Client: A lone arginine stands out on the mostly helical site of this target, a glutaredoxin domain-containing protein from Microbacterium. How does a nanobody meet that surface?

The target sequence: MSVVTVWTKPGCGPCAAVKTALTAAKVPFVERDLSAPDAAEDLKRFQRRGLASTPITEYSVKAVPGLLPSEIGEVIDLWRSDHHVEQT

The starting nanobody: QVQLVESGGGLVQAGGSLRLSCAASRSFDDFLAIGWYRQAPGKQRELVADIVNERSINYADSVKGRFTIARDNAKNTAYLQMNSLKPEDTAVYYCNAIRLTGTAEVLWGQGTQVTVSS

The predicted pose of the binder on its target:
């Protein structure tokens, strides 16, 4: 099972907003620095997809840029579908 | 600044129904999520139900099948229909929302008391 990844860079104000929103929505995530040397291949794969700037919010096959509620919501919806609400 | 105002709480007998409303002072267009939490005396605040982006509805196990959440974008209002109420549903119910407009705002209402007597 993958987790939600928020790709950030130093000094990215909008990245903080995405992290706050996911925390408030109870969606666990990991943060990764897209400018770090160990993310060089990740930067290239996002650039090929036209994702030029942070934040990038990624889960499974879905990656969305920016702060649009509809796009962040799509990542949350996909994560929730894999992490079913408990049935008693 | 954005405000959430709850209404519809009160005293009801077990087996009864209540409908809570949460009116927002701004359009729901910027809302990532809206929902309801509750807190009974001596207990931690717990999620009751929420809607993420009109696509994903989540309910606490204790209320599934009895409570229904809905949102009305034309009125900027969310509703919690509470049926088959039990004494253990007694709590202060809080509206909660997450708004994204360039920053993230986590919004809470003032709370509305629901008391269920046997």
């Amino acid at each position: 099972m993958s987790v939600v990844t928020v790709w950030t860079k130093p000094g990215c104000g909008p990245c903080a907003a995405v992290k706050t929103a996911l925390t408030a929505a109870k969606v666990p995530f990991v943060e990764r620095d897209l400018s770090a040397p160990d993310a060089a291949e990740d930067l290239k794969r996002f650039q090929r997809r036209g994702l030029a700037s942070t934040p990038i919010t990624e889960y499974s096959v879905k990656a969305v840029p920016g702060l649009l509620p509809s796009e962040i919501g799509e990542v949350i919806d996909l994560w929730r579908s894999d992490h079913h609400v408990e049935q008693t | 600044q954005v405000q959430l105002v709850e209404s519809g709480g009160g005293l009801v007998q077990a087996g009864g129904s209540l409908r809570l409303s949460c009116a927002a002072s701004r359009s729901f267009d910027d809302f990532l999520a809206i929902g309801w939490y509750r807190q009974a005396p001596g207990k931690q605040r717990e999620l009751v139900a929420d809607i993420v982006n009109e696509r994903s509805i989540n309910y606490a196990d204790s209320v599934k099948g009895r409570f229904t959440i809905a949102r009305d974008n034309a009125k900027n209002t969310a509703y919690l229909q509470m049926n088959s109420l039990k004494p253990e549903d007694t709590a202060v119910y809080y509206c909660n929302a997450i708004r994204l407009t360039g920053t993230a705002e986590v919004l809470w209402g003032q709370g509305t008391q629901v008391t269920v007597s046997s």

Consultant: Its CDR2 pairs D50 with that arginine, the target's R80, while CDR1 and CDR3 cover hydrophobic patches. Numbering is sequential along each chain, without an antibody scheme. Every structure and binding verdict here comes from modeling rather than measurement.

Client: Start with V52Y and T103S in the binder. V52 in CDR2 rests against the target's G73, I76 and R80; T103 in CDR3 grazes A17.

Consultant: The pair is predicted to be very harmful, leaving no reliable pose. Tyrosine may be too large to fit against that helix.

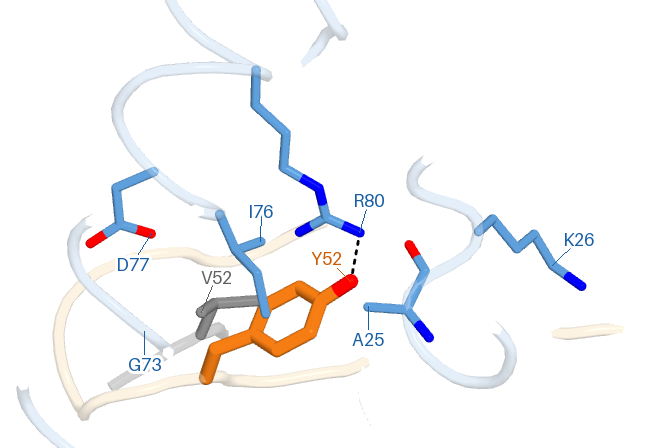
V52Y near target G73, I76 and R80, with the old side chain gray, the new one orange and target residues blue. Throughout, dashed lines are the polar contacts of just the one model drawn; a bond that most other predictions lack is treated as absent in the text.

Client: What about D50W with G102V? D50 forms the salt bridge to R80, and G102 in CDR3 skims the target's A17 and L67.

Consultant: This is expected to be a much weaker binder, with no convincing placement. Tryptophan cannot balance the arginine's charge, a plausible cause.

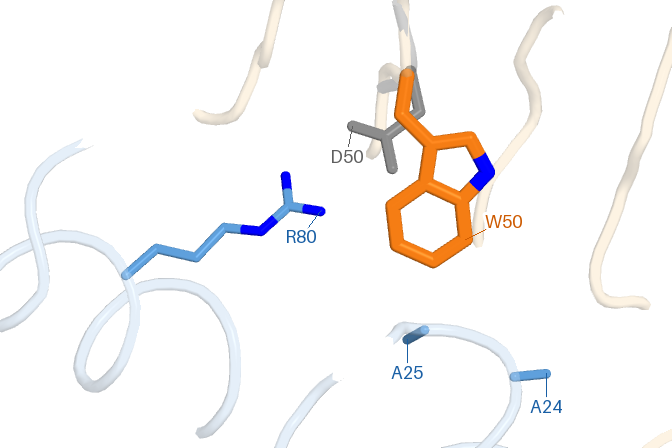
D50W overlaid on the earlier pose, near target A24, A25 and R80.

Client: And N53S with R55G, both in CDR2? N53 touches the target's G73 and hydrogen-bonds to the S70 backbone; R55 forms a salt bridge with E74.

Consultant: They are predicted to weaken binding greatly. The docking becomes uncertain, perhaps because two polar links are disturbed together.

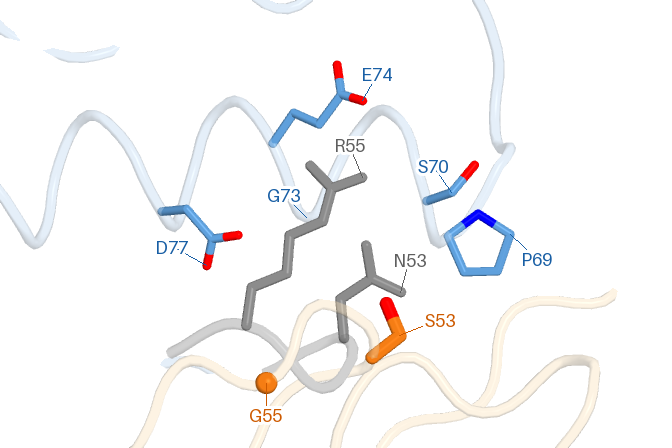
N53S and R55G overlaid on the earlier pose, near target S70, G73 and E74.

Client: Next come N53A and G102Y, replacing that same hydrogen-bonding asparagine and the glycine skimming A17 and L67.

Consultant: This step is predicted to be helpful and becomes the running best. A53 lies against the target's G73, while Y102 makes only glancing contact. Binder L100 loses P69 and I72, and binder D61 nears the like-charged E86, so the contacts don't explain the gain.

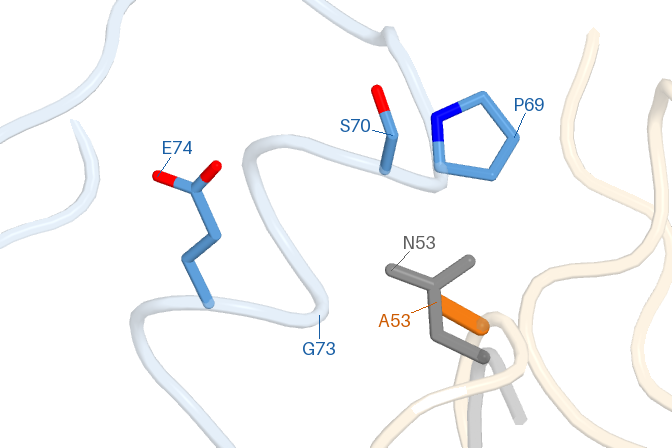
N53A beside target P69, S70, G73 and E74.

Client: On that design, what about V52Y with A53T? V52 now touches the target's I76 and R80, and A53 touches G73.

Consultant: Binding is predicted to weaken sharply, and no dependable pose emerges. Both side chains grow, suggesting crowding against the helix.

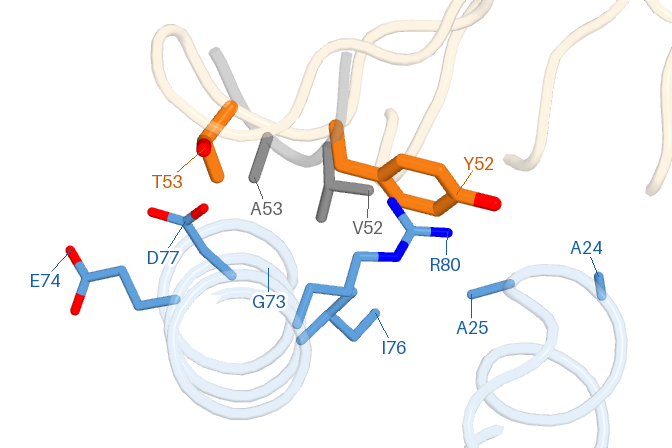
V52Y and A53T near target G73, I76, D77 and R80.

Client: Consider I57D and A104H. I57 in CDR2 brushes R80; A104 in CDR3 nestles among the target's A17, T20 and A21.

Consultant: The result is expected to be a far weaker binder, without a trustworthy pose. A histidine ring may not fit where a methyl group does.

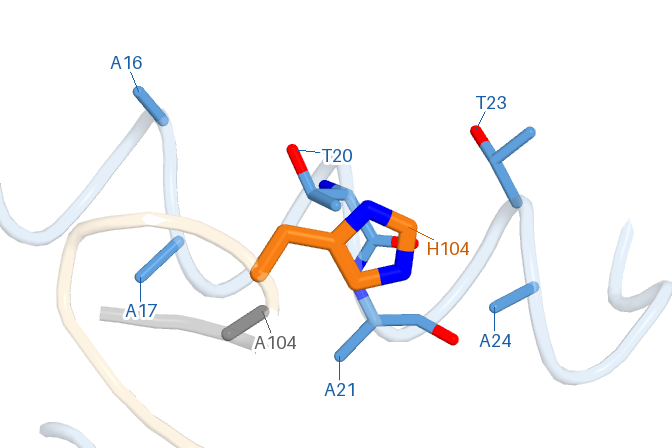
A104H overlaid on the earlier pose, near target A17, T20 and A21.

Client: What of S56D and T101P? S56 in CDR2 touches the target's D77 and hydrogen-bonds to R80; T101 in CDR3 grazes L67.

Consultant: They are predicted to be very harmful, and the complex is left unresolved. Aspartate could repel D77, or proline could distort CDR3.

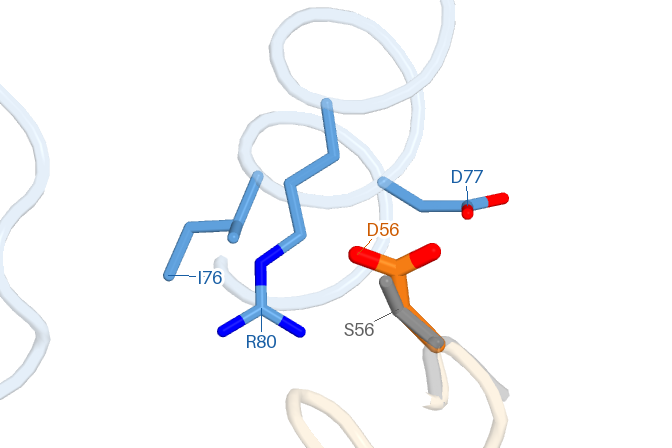
S56D overlaid on the earlier pose, near target I76, D77 and R80.

Client: Now A33V and I57K. A33 in CDR1 has no lasting target contact, and I57 only brushes R80.

Consultant: These are predicted to strengthen binding, giving a new running best. V33 just reaches the target's A25, K57 has no stable partner, and binder V52 regains G73. However, R55 loses its E74 bridge and S56 its hydrogen bonds to R80. The loops may settle better, but the cause is unclear.

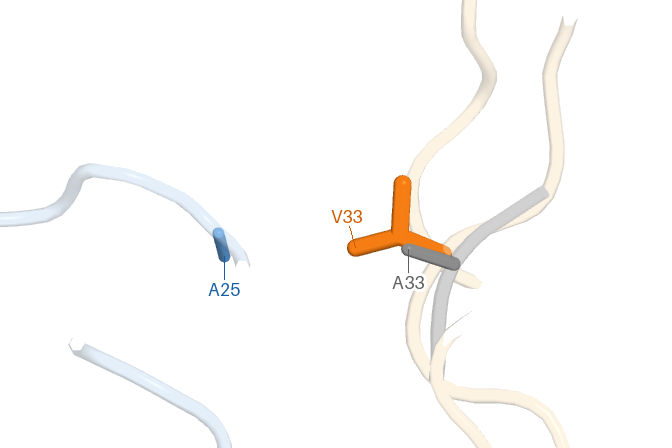
A33V beside target A25.

Client: How about T101I with A104R? T101 still grazes the target's L67, and A104 sits against A17, T20 and A21.

Consultant: Expect a much weaker binder, with no credible pose. Like histidine, arginine probably overfills the space at 104.

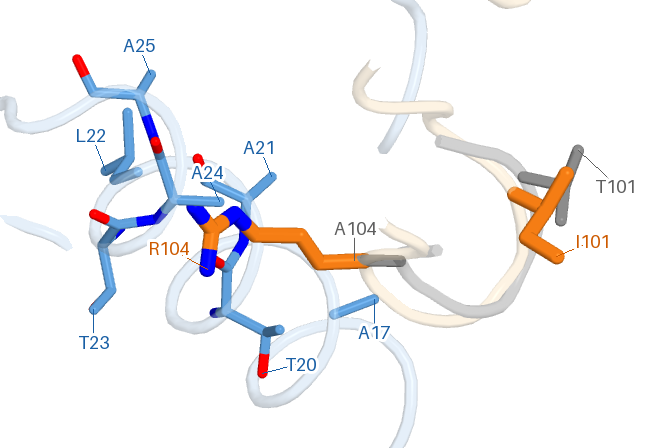
A104R and T101I overlaid on the earlier pose, near target A17, T20, A21 and A24.

Client: Take R55P and T103P. R55 now lies along the target's E74 and forms a salt bridge with D77; T103 brushes A17.

Consultant: The step is predicted to be harmful. Neither proline keeps a contact. Binder L100 shifts from A17 and A21 to V18, P69 and I72, and A104 loses A21. The missing charge pair and a displaced CDR3 may both contribute.

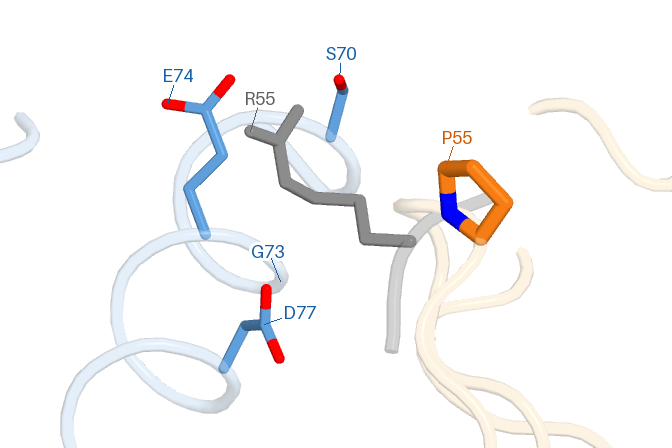
R55P near target S70, G73, E74 and D77.

Client: And A53G with S56N? A53 now skims the target's P69 and S70, while S56 hydrogen-bonds to D77.

Consultant: They are predicted to weaken binding severely. Yet N56 keeps the hydrogen bond and presses against D77, and G53 grazes G73. The contacts leave this drop unexplained.

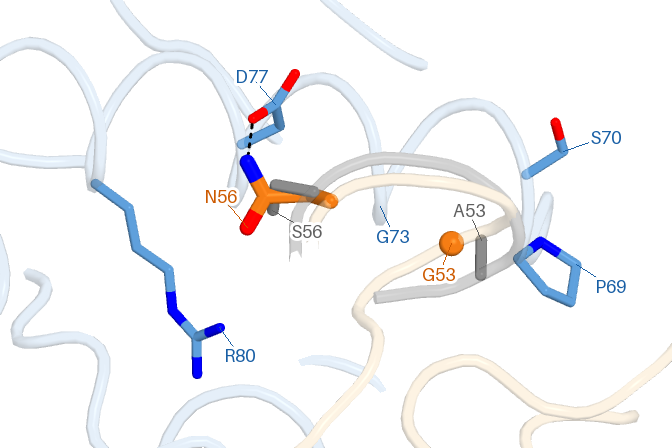
S56N and A53G near target P69, S70, G73 and D77.

Client: What about L32V and L100P? L32 in CDR1 covers the target's P69, I72 and I76; L100 in CDR3 covers A17, A21 and L67.

Consultant: This pair is predicted to be very harmful, with no settled pose. Shortening both leucines probably leaves hydrophobic surface poorly covered.

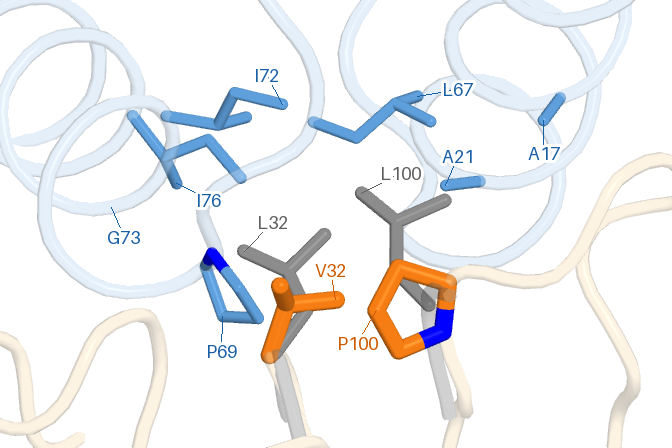
L32V and L100P overlaid on the earlier pose, near target A21, L67, P69, I72 and I76.

Client: Then E54G and N58Y in CDR2. E54 has no regular partner, and N58 lightly touches the target's R80 and V85.

Consultant: This is expected to be a stronger binder and becomes the running best. Y58 leans on V85, G54 skims S70, G73, E74 and D77, and binder K57 gains a backbone-to-backbone hydrogen bond with Q87. Better packing on the target's tail could help, as could removing a negative charge near its acidic residues.

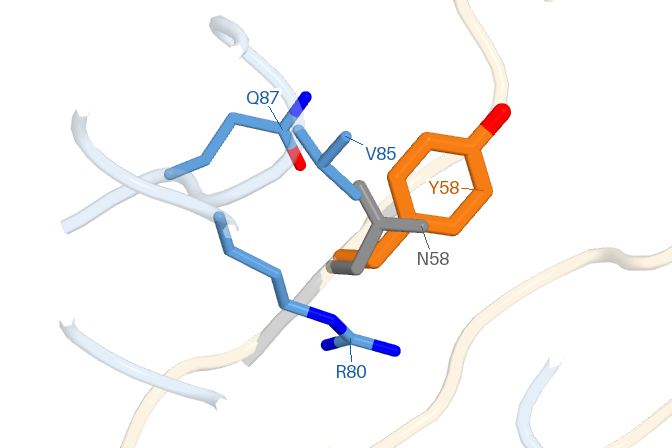
N58Y beside target R80, V85 and Q87.

Client: From there, L100W with A104S? Both old residues touch the target's A17 and A21, with L100 also reaching L67 and A104 reaching T20.

Consultant: Binding is predicted to weaken greatly, and the placement is unreliable. Tryptophan may be too bulky, or serine too polar for this patch.

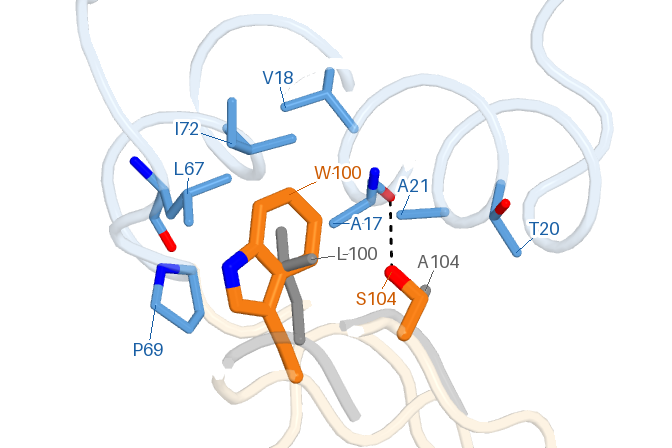
L100W and A104S near target A17, T20, A21 and L67.

Client: What of S56Y and T103I? S56 hydrogen-bonds to the target's D77 and also touches E86; T103 grazes A17.

Consultant: They are predicted to be harmful. Y56 lies across G73, E74 and D77 without those hydrogen bonds, K57 loses its link to Q87, and I103 still just grazes A17. The ring seems a poor trade for serine's polar fit.

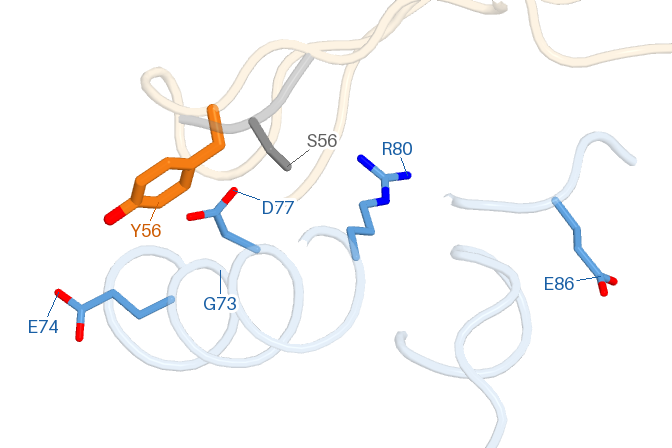
S56Y near target G73, E74, D77 and E86.

Client: Consider L32V with Y102T. L32 spans the target's P69, I72 and I76, and Y102 now rests on L67.

Consultant: This is expected to be a weaker binder. V32 retains only P69, T102 merely brushes A17 and L67, and S56 stops packing against D77. Both smaller side chains likely bury less hydrophobic surface.

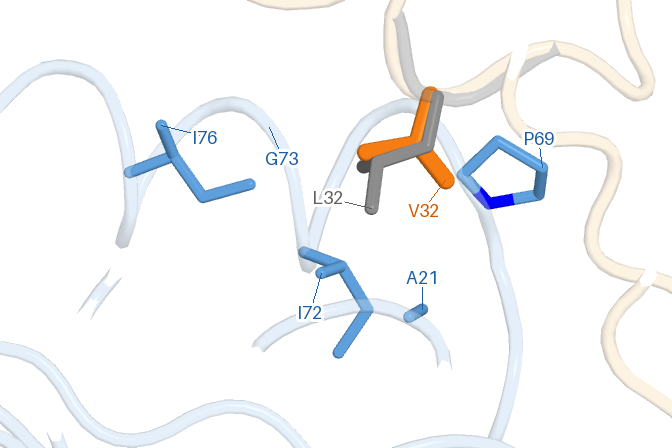
L32V near target P69, I72 and I76.

Client: And L32F with Y58F? L32 has the same three partners, and Y58 leans on the target's V85.

Consultant: The mutations are predicted to be very harmful. F32 keeps I72 and I76 but trades P69 for A21 and L22. F58 touches V85, E86 and Q87, while K57 loses its Q87 hydrogen bond. More contact need not mean better fit; the ring at 32 may shift the binder.

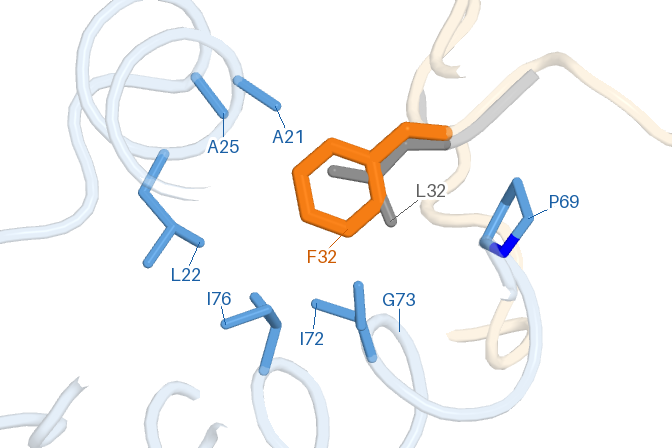
L32F near target A21, L22, P69, I72 and I76.

Client: What about L32F with I98L? Besides L32 on P69, I72 and I76, this changes a CDR3 isoleucine lying against the target's A21, A24 and A25.

Consultant: That is predicted to weaken binding drastically, leaving no believable pose. Phenylalanine is again a suspect, though leucine's different branching may also matter.

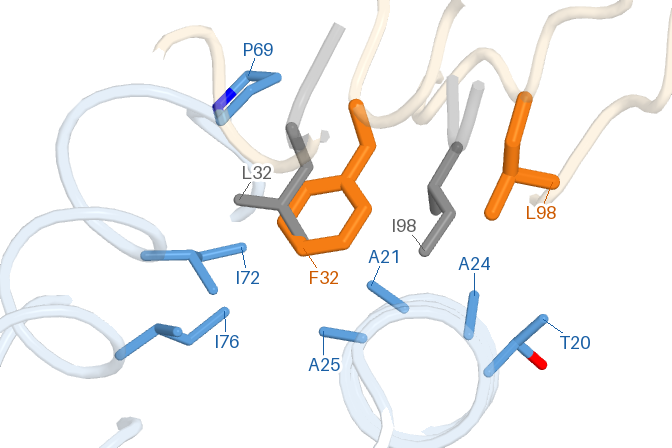
L32F and I98L near target A21, A24, A25, I72 and I76.

Client: Which design comes out best overall?

Consultant: The one carrying A33V, N53A, E54G, I57K, N58Y and G102Y. It is expected to be a much stronger binder than the start, and its modeled interface is confident.

Its sequence: QVQLVESGGGLVQAGGSLRLSCAASRSFDDFLVIGWYRQAPGKQRELVADIVAGRSKYYADSVKGRFTIARDNAKNTAYLQMNSLKPEDTAVYYCNAIRLTYTAEVLWGQGTQVTVSS

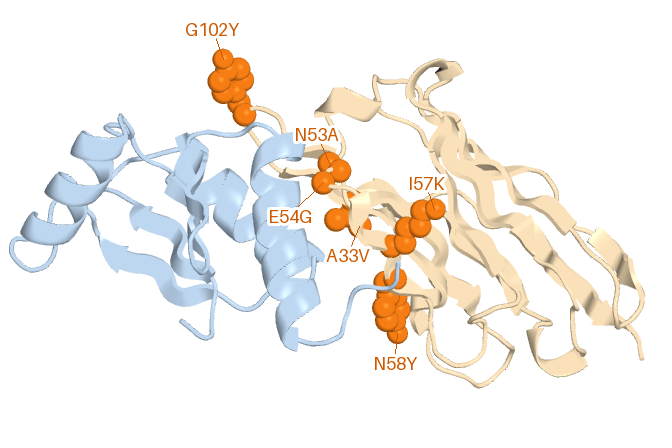
The final complex, with target pale blue, binder pale orange and side chains differing from the start as orange spheres.

Client: So what does this target want?

Consultant: The predictions favor closely fitting aliphatic side chains on its helices: binder L32 on P69, I72 and I76, V52 on G73, I76 and R80, and I98, L100 and A104 along the face from A17 to A25. They favor an acid at 50 for the target's R80, serine at 56 for D77, and small residues at 53 and 54. At the edges, binder Y102 covers L67 and Y58 covers V85, while the backbones of K57 and Y59 hydrogen-bond to Q87.

Because mutations come in pairs, individual roles remain inferences. Still, the predictions argue against bulk at binder positions 52 and 104, resizing the leucines at 32 and 100, prolines in CDR3, and giving up the charge partner of the target's R80.